Designing a nanobody against omega-amidase

The target, omega-amidase from Pleocyemata (possibly one domain of it): MASKLRLALIQMSVGDNKAKNIARAVQLIREAAGGGAQLVALPECFNSPYGTNYFHQYAETIPGESTEALSTVAKKFGLYIVGGSIPERDEDKVYNTCTVWGPQGDMIAKYRKYSLHRATIPNSSHTTLTEYLHSSIYVAVVRS

The starting nanobody: EVQLVESGGGLVQAGGSLRLSCVASGITISDDYLAWYRQPPGNERDWVATILDGLTLYADSVKGRFTVSRDNAKNTLYLQMNSLEPEDTATYYCWDDDHNIWGQGTLVTVSS

Co-folded model of the target and the binder:
């Protein structure tokens, strides 16, 4: 019999205020933890409106405001967090970047899906995220 | 009786400072998701700042001027407001997300 994992998939409305989006994500992660989730997944671009006309405005370095919040709540609640994605600035380039956080607040994976600046096809890195999932999964959805 | 009570509001000239307090009774707030909101005259209540453990987050309009903190021994949430501007005029409310309660508000008026 395979081990069971309590998973929360977060859906959230994303506005034009990055800090407010982060605060909302933190709220929802806390609710998921209170419901017994062990792994929480955020949506793509959880901190910013989706679209190329926004990515330079909202991009941040990693570490930065969004990822420090994810690290803090992963540690506080002892959770694995798949951090959806955010626009990441690295010098003059912007990427659509997913981070994964362990229950000690450590970033255990980072994956750049593509360069938003050059509209390039994402690096074909192997499916690192699937390596953290085991033989059975229970799904719980937390929605705002 | 469970309540949050804000204090420290008042009239202040632009460029001035105020420190708001939110005292909790009937609950312990030390581990809670706490926030400040404000409602400008004739407008909707809007988020200002959040504190959860060591994490603090601020609306862009107040970042660098306002500081949220808590004193667990006094069961009190604070908002230090510096470099106040007339657009900071509002009724300020504290919010405890864990207990789902609001304070009654304290009015801040910033004159030019």
């Amino acid at each position: 019999m395979a081990s069971k994992l309590r998973l929360a998939l977060i859906q959230m409305s994303v506005g034009d205020n990055k800090a407010k989006n982060i605060a909302r994500a933190v709220q929802l992660i806390r609710e998921a933890a209170g419901g017994g989730a062990q792994l929480v997944a955020l949506p793509e671009c959880f901190n910013s409106p989706y679209g190329t006309n926004y990515f330079h405005q909202y991009a941040e370095t990693i570490p930065g405001e969004s990822t420090e919040a994810l690290s803090t709540v992963a540690k506080k609640f002892g959770l694995y967090i798949v951090g959806g994605s955010i626009p990441e600035r690295d010098e003059d380039k912007v990427y659509n970047t997913c981070t994964v956080w362990g229950p000690q607040g450590d970033m255990i994976a980072k994956y750049r899906k593509y360069s938003l600046h050059r509209a390039t096809i994402p690096n074909s890195s192997h499916t690192t995220l699937t390596e953290y999932l085991h033989s059975s999964i229970y799904v719980a959805v937390v929605r705002s | 009786e469970v309540q949050l009570v804000e204090s420290g509001g008042g009239l202040v000239q632009a460029g001035g400072s105020l420190r708001l307090s939110c005292v909790a009774s009937g609950i312990t707030i030390s581990d809670d998701y706490l926030a400040w909101y404000r409602q400008p005259p004739g407008n909707e209540r809007d988020w200002v700042a959040t504190i959860l453990d060591g994490l603090t987050l601020y609306a862009d309009s107040v970042k660098g001027r306002f500081t949220v903190s808590r004193d667990n021994a006094k069961n009190t949430l604070y908002l230090q407001m510096n470099s106040l501007e007339p657009e900071d005029t509002a009724t300020y409310y504290c919010w405890d997300d864990d207990h789902n309660i609001w304070g009654q508000g304290t009015l801040v008026t910033v004159s030019s």

The site is mostly helical. One stretch of the target runs from A19 to E31, with hydrophobic I22, A23 and V26 beside polar Q27 and charged R30 and E31. Another runs from about E65 to F77. At the start, the binder's Y33 in CDR1 lies against the first stretch, CDR2 reaches both, and the CDR3 aspartates pair with target R30. Nanobody numbering is sequential along the chain.

All structures and outcomes here are computed predictions, with no laboratory measurement behind them. Each variant is built from, and compared with, the best design so far, called the working design.

1. The first edit is L52F, in CDR2, where the leucine rests against target K76 and F77. Predicted binding is essentially unchanged. The phenylalanine keeps those neighbours and also reaches R30 and V73, so the larger ring fits, but brings no clear benefit alone. The starting sequence remains the working design.

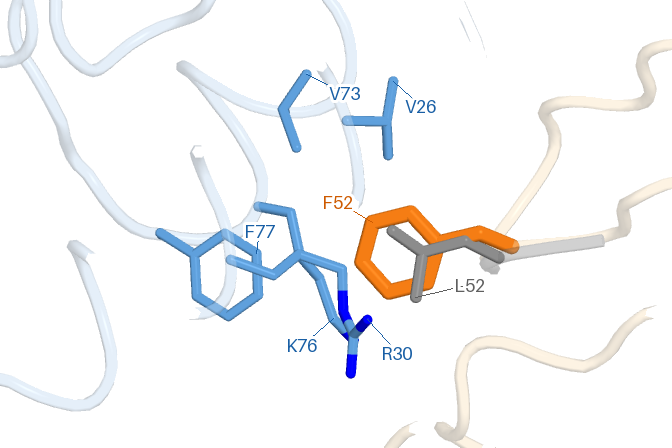
L52F among target V26, R30, V73, K76 and F77, with the old side chain in gray, the new one in orange and target residues in blue. Only one of the repeated predictions is pictured each time, with dashes for its possible hydrogen bonds; a bond that most other predictions lack is treated as absent in the text.

2. This variant combines L52F with G54H, which replaces a CDR2 glycine that has no lasting contact with the target. Predicted binding is improved. F52 sits as in the previous variant, H54 finds no consistent partner in this model, and binder D31 gains a salt bridge to target K76. Since L52F alone was neutral, the histidine appears to make the difference, perhaps by influencing the loop's shape. Both edits are carried forward.

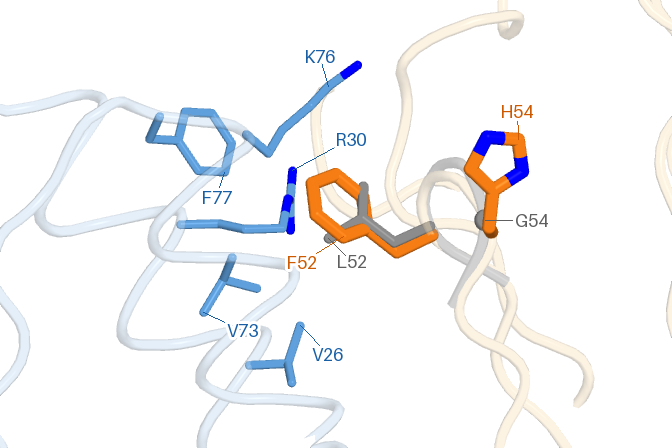
L52F and G54H, shown with target V26, R30, V73, K76 and F77.

3. L57F changes a CDR2 leucine that touches target I22, A23 and E65. Predicted affinity increases. The ring lies over A19, I22 and A23, and nearby binder residues gain contacts: T50 with A23, F52 with V26 and L55 with T72. Binder W47 loses A23, and binder K63 loses its salt bridge to E65. A broad nonpolar ring probably covers this hydrophobic patch better and helps seat the loop. F57 joins the working design.

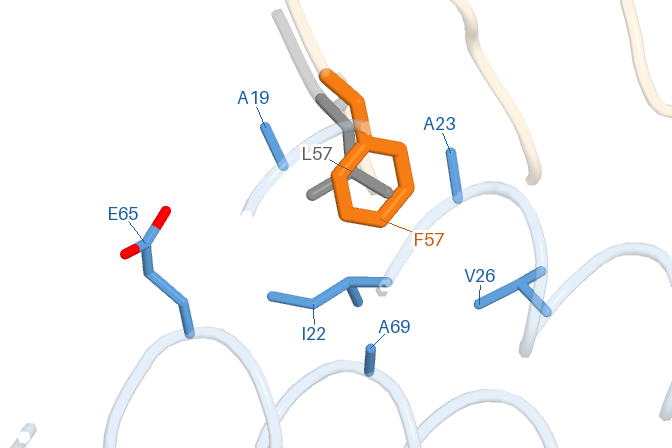
L57F beside target A19, I22, A23, V26, E65 and A69.

4. T50I and H54E both fall in CDR2. T50 rests on target A23, and H54 by now lies against T72 and hydrogen-bonds to it. The modelled interface deteriorates sharply. E54 keeps both interactions with T72, while I50 only grazes A23. Isoleucine may fit poorly, or the added negative charge may be unwelcome, but the two effects cannot be separated. Neither edit is kept.

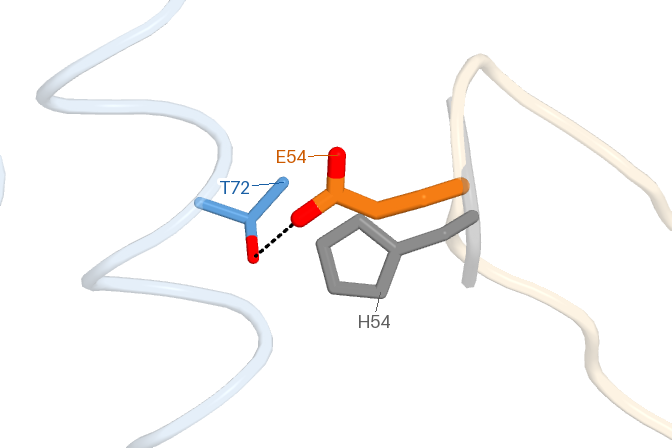
H54E next to target T72.

5. In CDR3, D98N replaces an aspartate that forms a salt bridge with target R30, and N100K replaces an asparagine with no regular partner. The variant is predicted to bind more tightly. N98 holds R30 through a hydrogen bond, and K100 forms a salt bridge with target E31, despite sitting near the positive R30. A less acidic loop plausibly suits a surface carrying both charges, though the credit belongs to the pair. Both enter the working design.

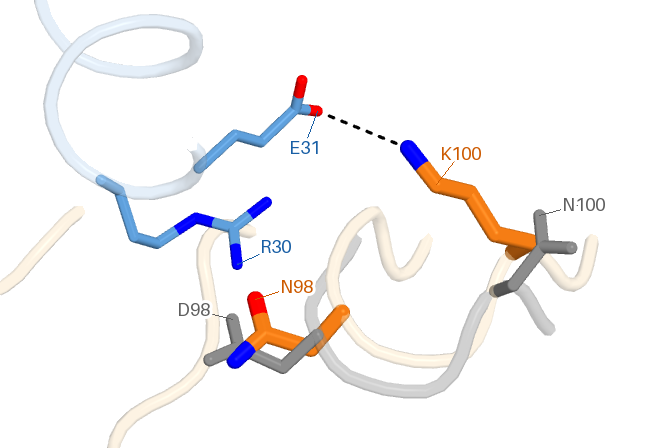
D98N and N100K facing target R30 and E31.

6. Next come T50P and Y58S in CDR2, where T50 contacts target A23 and Y58 only brushes N17 and A19. Predicted binding is reduced. P50 hardly reaches A23, S58 stays marginal at A19, and binder Y33 loses its packing against A23. Proline may distort the backbone, or the tyrosine may have a structural role. The edits are dropped.

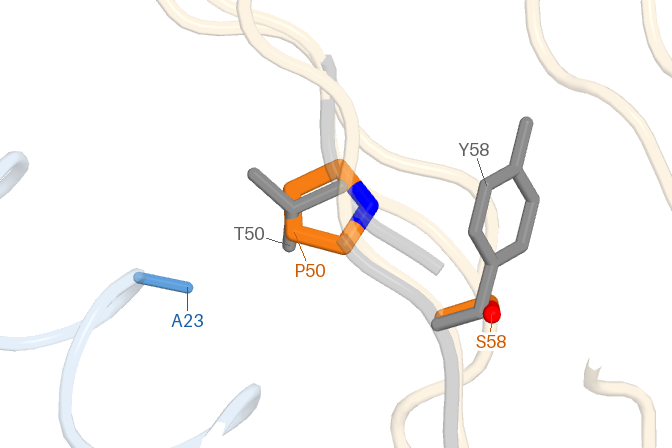
Y58S and T50P, with target A23.

7. Y58Q alters the same peripheral tyrosine, alongside D97E in CDR3. D97 hydrogen-bonds to target Q27 and forms a salt bridge with R30, close to the like-charged E31. The predicted effect is strongly negative. E97 keeps Q27 but loses the salt bridge, Q58 just skims A19, and binder Y33 no longer nestles against A23 or R30. The longer acid may misplace its charge, although Y58Q could share the blame. The working design stands.

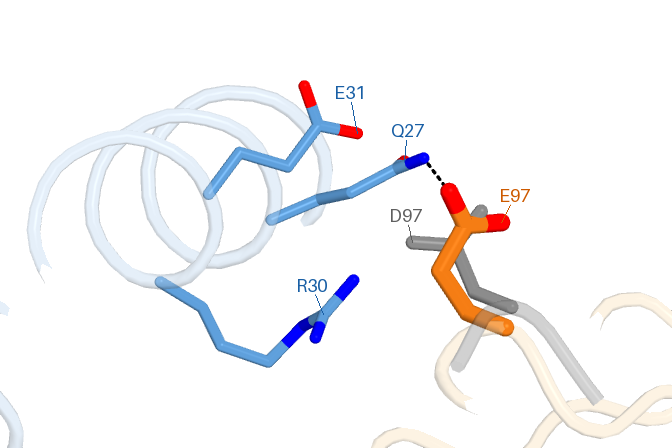
D97E with target Q27, R30 and E31.

8. F57V changes the ring covering target I22 and A23, and K100R changes the lysine paired with E31. Predicted affinity decreases steeply. The variant cannot be placed reliably on the target, so there are no new contacts to interpret. Valine may be too small to cover the patch, but the arginine's part is unknown. Both edits are discarded.

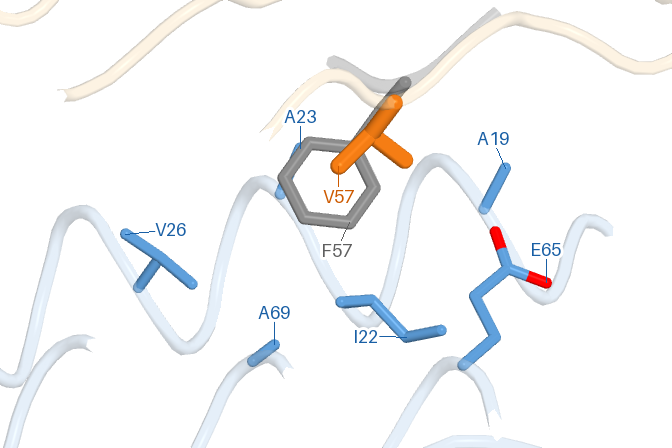
F57V against target A19, I22, A23, V26, E65 and A69.

9. D53E lengthens a CDR2 aspartate that lies against target T72 and K76 and forms a salt bridge with the latter. Predicted binding is about the same. Glutamate reproduces these contacts, perhaps because the flexible lysine can meet an acid of either length. The working design keeps D53.

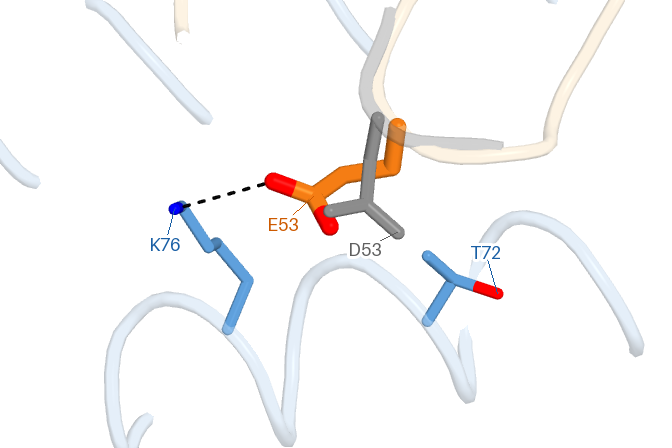
D53E beside target T72 and K76.

10. Y33S is paired with K100R. In CDR1, Y33 hydrogen-bonds to the backbone of target A23 and lies along A23, V26, Q27 and R30, while K100 pairs with E31. The variant is predicted to bind much more weakly. S33 retains only a glancing contact with Q27, R100 scarcely meets E31, and binder F57 picks up A69. Serine probably leaves a gap mid-interface, and the lost salt bridge may add to the cost. Neither edit is adopted.

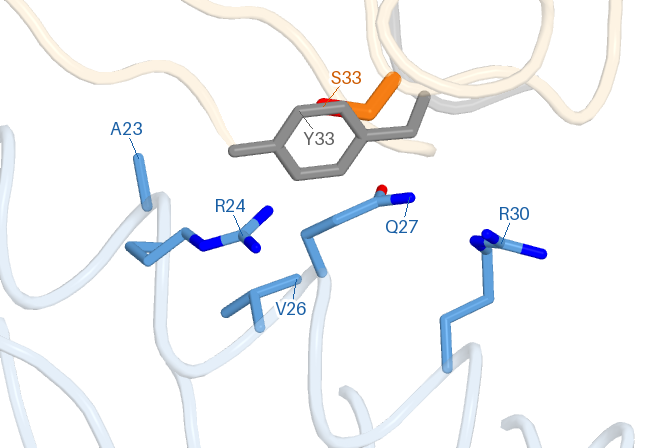
Y33S with target A23, R24, V26, Q27 and R30.

11. A59R replaces a CDR2 alanine at the fringe of target N17, and D97Y replaces the aspartate that engages Q27 and R30. Predicted binding is greatly reduced, and no dependable binding position emerges. Tyrosine cannot form a salt bridge with R30, and either bulky side chain might crowd the interface, but these are inferences from chemistry alone. The variant is set aside.

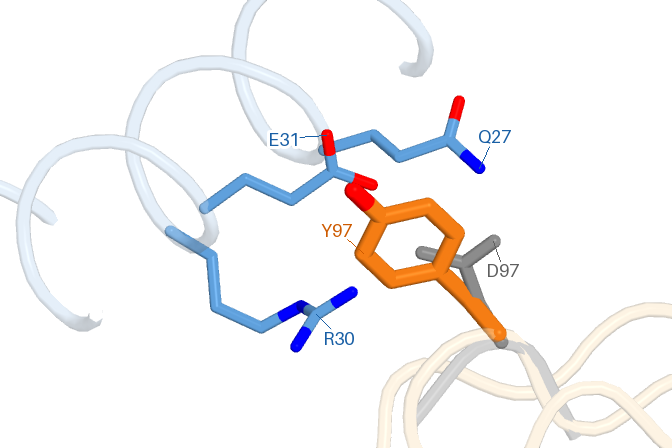
D97Y superimposed on the earlier design's pose, with target Q27, R30 and E31.

12. F57Y adds a hydroxyl to the ring on target I22 and A23, while K100S replaces the partner of E31. The modelled interface deteriorates. Y57 still covers I22 and A23 and also meets A19, but S100 has no stable contact. Losing the salt bridge is the simplest explanation, though a hydroxyl on a nonpolar patch could also cost something. F57 and K100 stay.

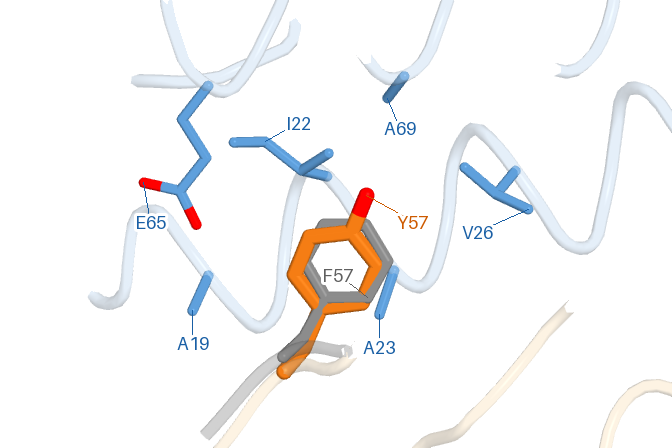
F57Y near target A19, I22, A23, V26, E65 and A69.

13. Y33R and T50I change two binder residues that both touch target A23, with Y33 also spanning V26, Q27 and R30. The predicted effect is heavily negative, and the model cannot settle on how the proteins meet. Arginine would bring positive charge near R30 and remove the aromatic ring. T50I also appeared in variant 4, however, so either edit could be responsible. Both are left behind.

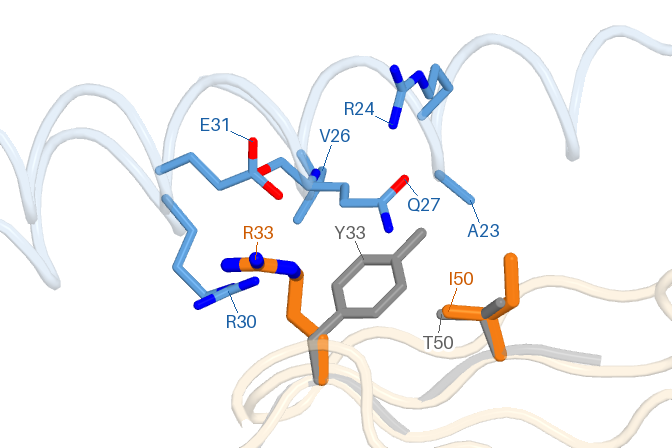
Y33R and T50I overlaid on the earlier design's pose, with target A23, R24, V26, Q27, R30 and E31.

14. D31E edits a CDR1 aspartate that now only skirts target K76, and N98L edits the CDR3 asparagine hydrogen-bonded to R30. Predicted affinity decreases. E31 of the binder gains a salt bridge to K76, but L98 makes only faint contact with R30, and binder Y33 loses that arginine too. The polar contacts around R30 may matter more than another charge pair at K76. The working design is retained.

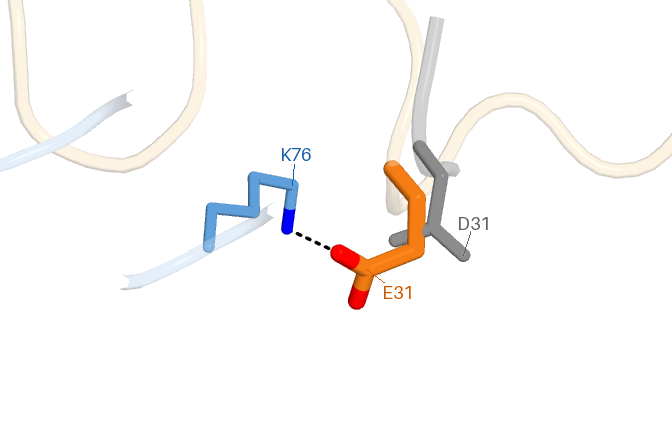
D31E next to target K76.

15. Y33W and F52E replace the tyrosine along target A23, V26, Q27 and R30, and the phenylalanine among V26, R30, V73, K76 and F77. Predicted binding is severely reduced, with no trustworthy model of the complex. Glutamate would put a charge against nonpolar side chains, and tryptophan lacks the tyrosine's hydroxyl, so either could be at fault. Neither is carried forward.

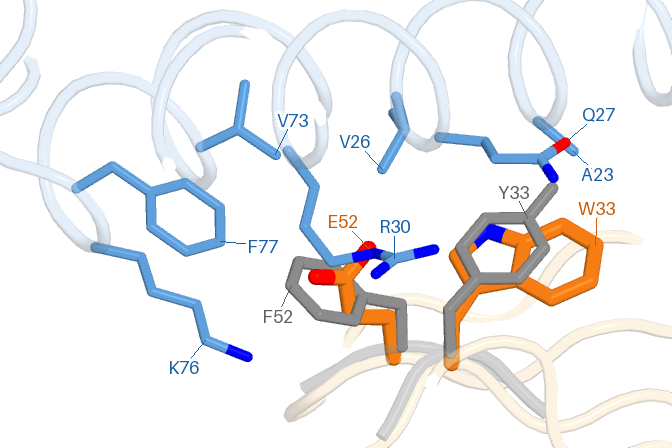
F52E and Y33W with target A23, V26, Q27, R30, V73, K76 and F77.

16. L55F and Y58F are both in CDR2. L55 sits against target A69 and T72, and Y58 lightly touches N17 and A19. The variant is predicted to bind far more weakly. F55 keeps the leucine's neighbours and adds E68, while F58 sits much as the tyrosine did. The contacts do not explain the drop. The working design keeps L55 and Y58.

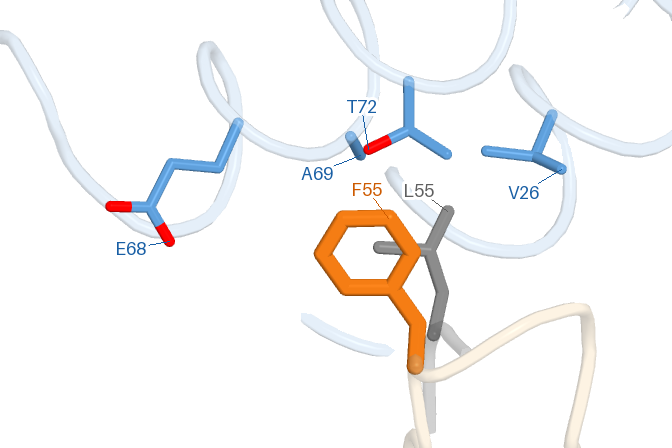
L55F with target V26, E68, A69 and T72.

17. F52Y adds a hydroxyl to the ring among target V26, R30, V73, K76 and F77, and K100M replaces the lysine paired with E31. The modelled interface deteriorates markedly. Y52 keeps the same neighbours, whereas the uncharged M100 makes no lasting contact. The missing salt bridge probably contributes, and burying a hydroxyl may too. Both edits are rejected.

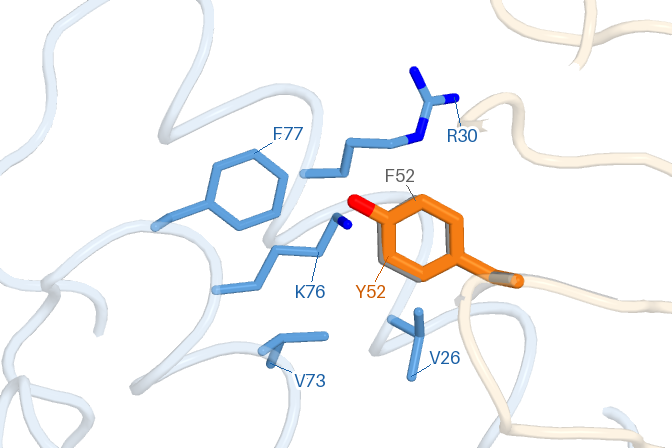
F52Y among target V26, R30, V73, K76 and F77.

The best design overall is variant 5, carrying L52F, G54H, L57F, D98N and N100K. Its interface is modelled with confidence, and it is predicted to bind far better than the starting nanobody.

Its sequence: EVQLVESGGGLVQAGGSLRLSCVASGITISDDYLAWYRQPPGNERDWVATIFDHLTFYADSVKGRFTVSRDNAKNTLYLQMNSLEPEDTATYYCWDDNHKIWGQGTLVTVSS

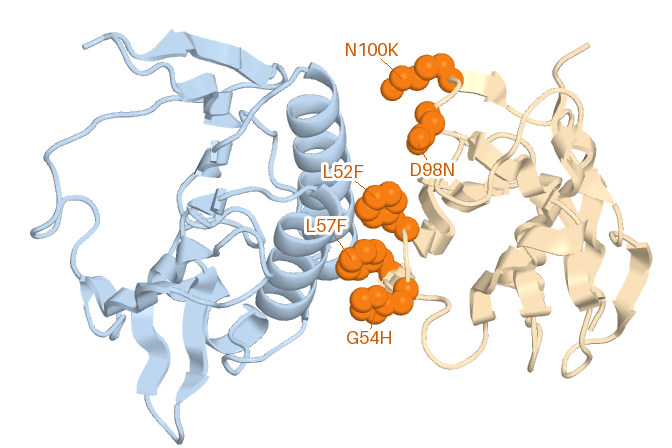
The final complex, with the target in pale blue, the binder in pale orange and side chains that differ from the start as orange spheres.

The predictions favor a nonpolar centre with well-placed polar groups around it. On the binder, that means Y33 along the helix from target A23 to R30, and F57 over I22 and A23, the clearest gain from a single edit. F52 fills the space by V26, V73 and F77, although leucine did about as well when compared directly. T50 rests on A23, and H54 and L55 meet T72.

Among the polar contacts, the predictions favor either acid at binder position 53 for target K76, the short D97 for Q27 and R30, and neutral N98 together with K100 for R30 and E31.

They disfavor variants that replace Y33, shrink F57, put a charge at 52, enlarge L55, or alter T50, Y58, D97 or K100. Each of those changes came with a second edit, so these are cautions about combinations, and the cost of any one alone remains uncertain.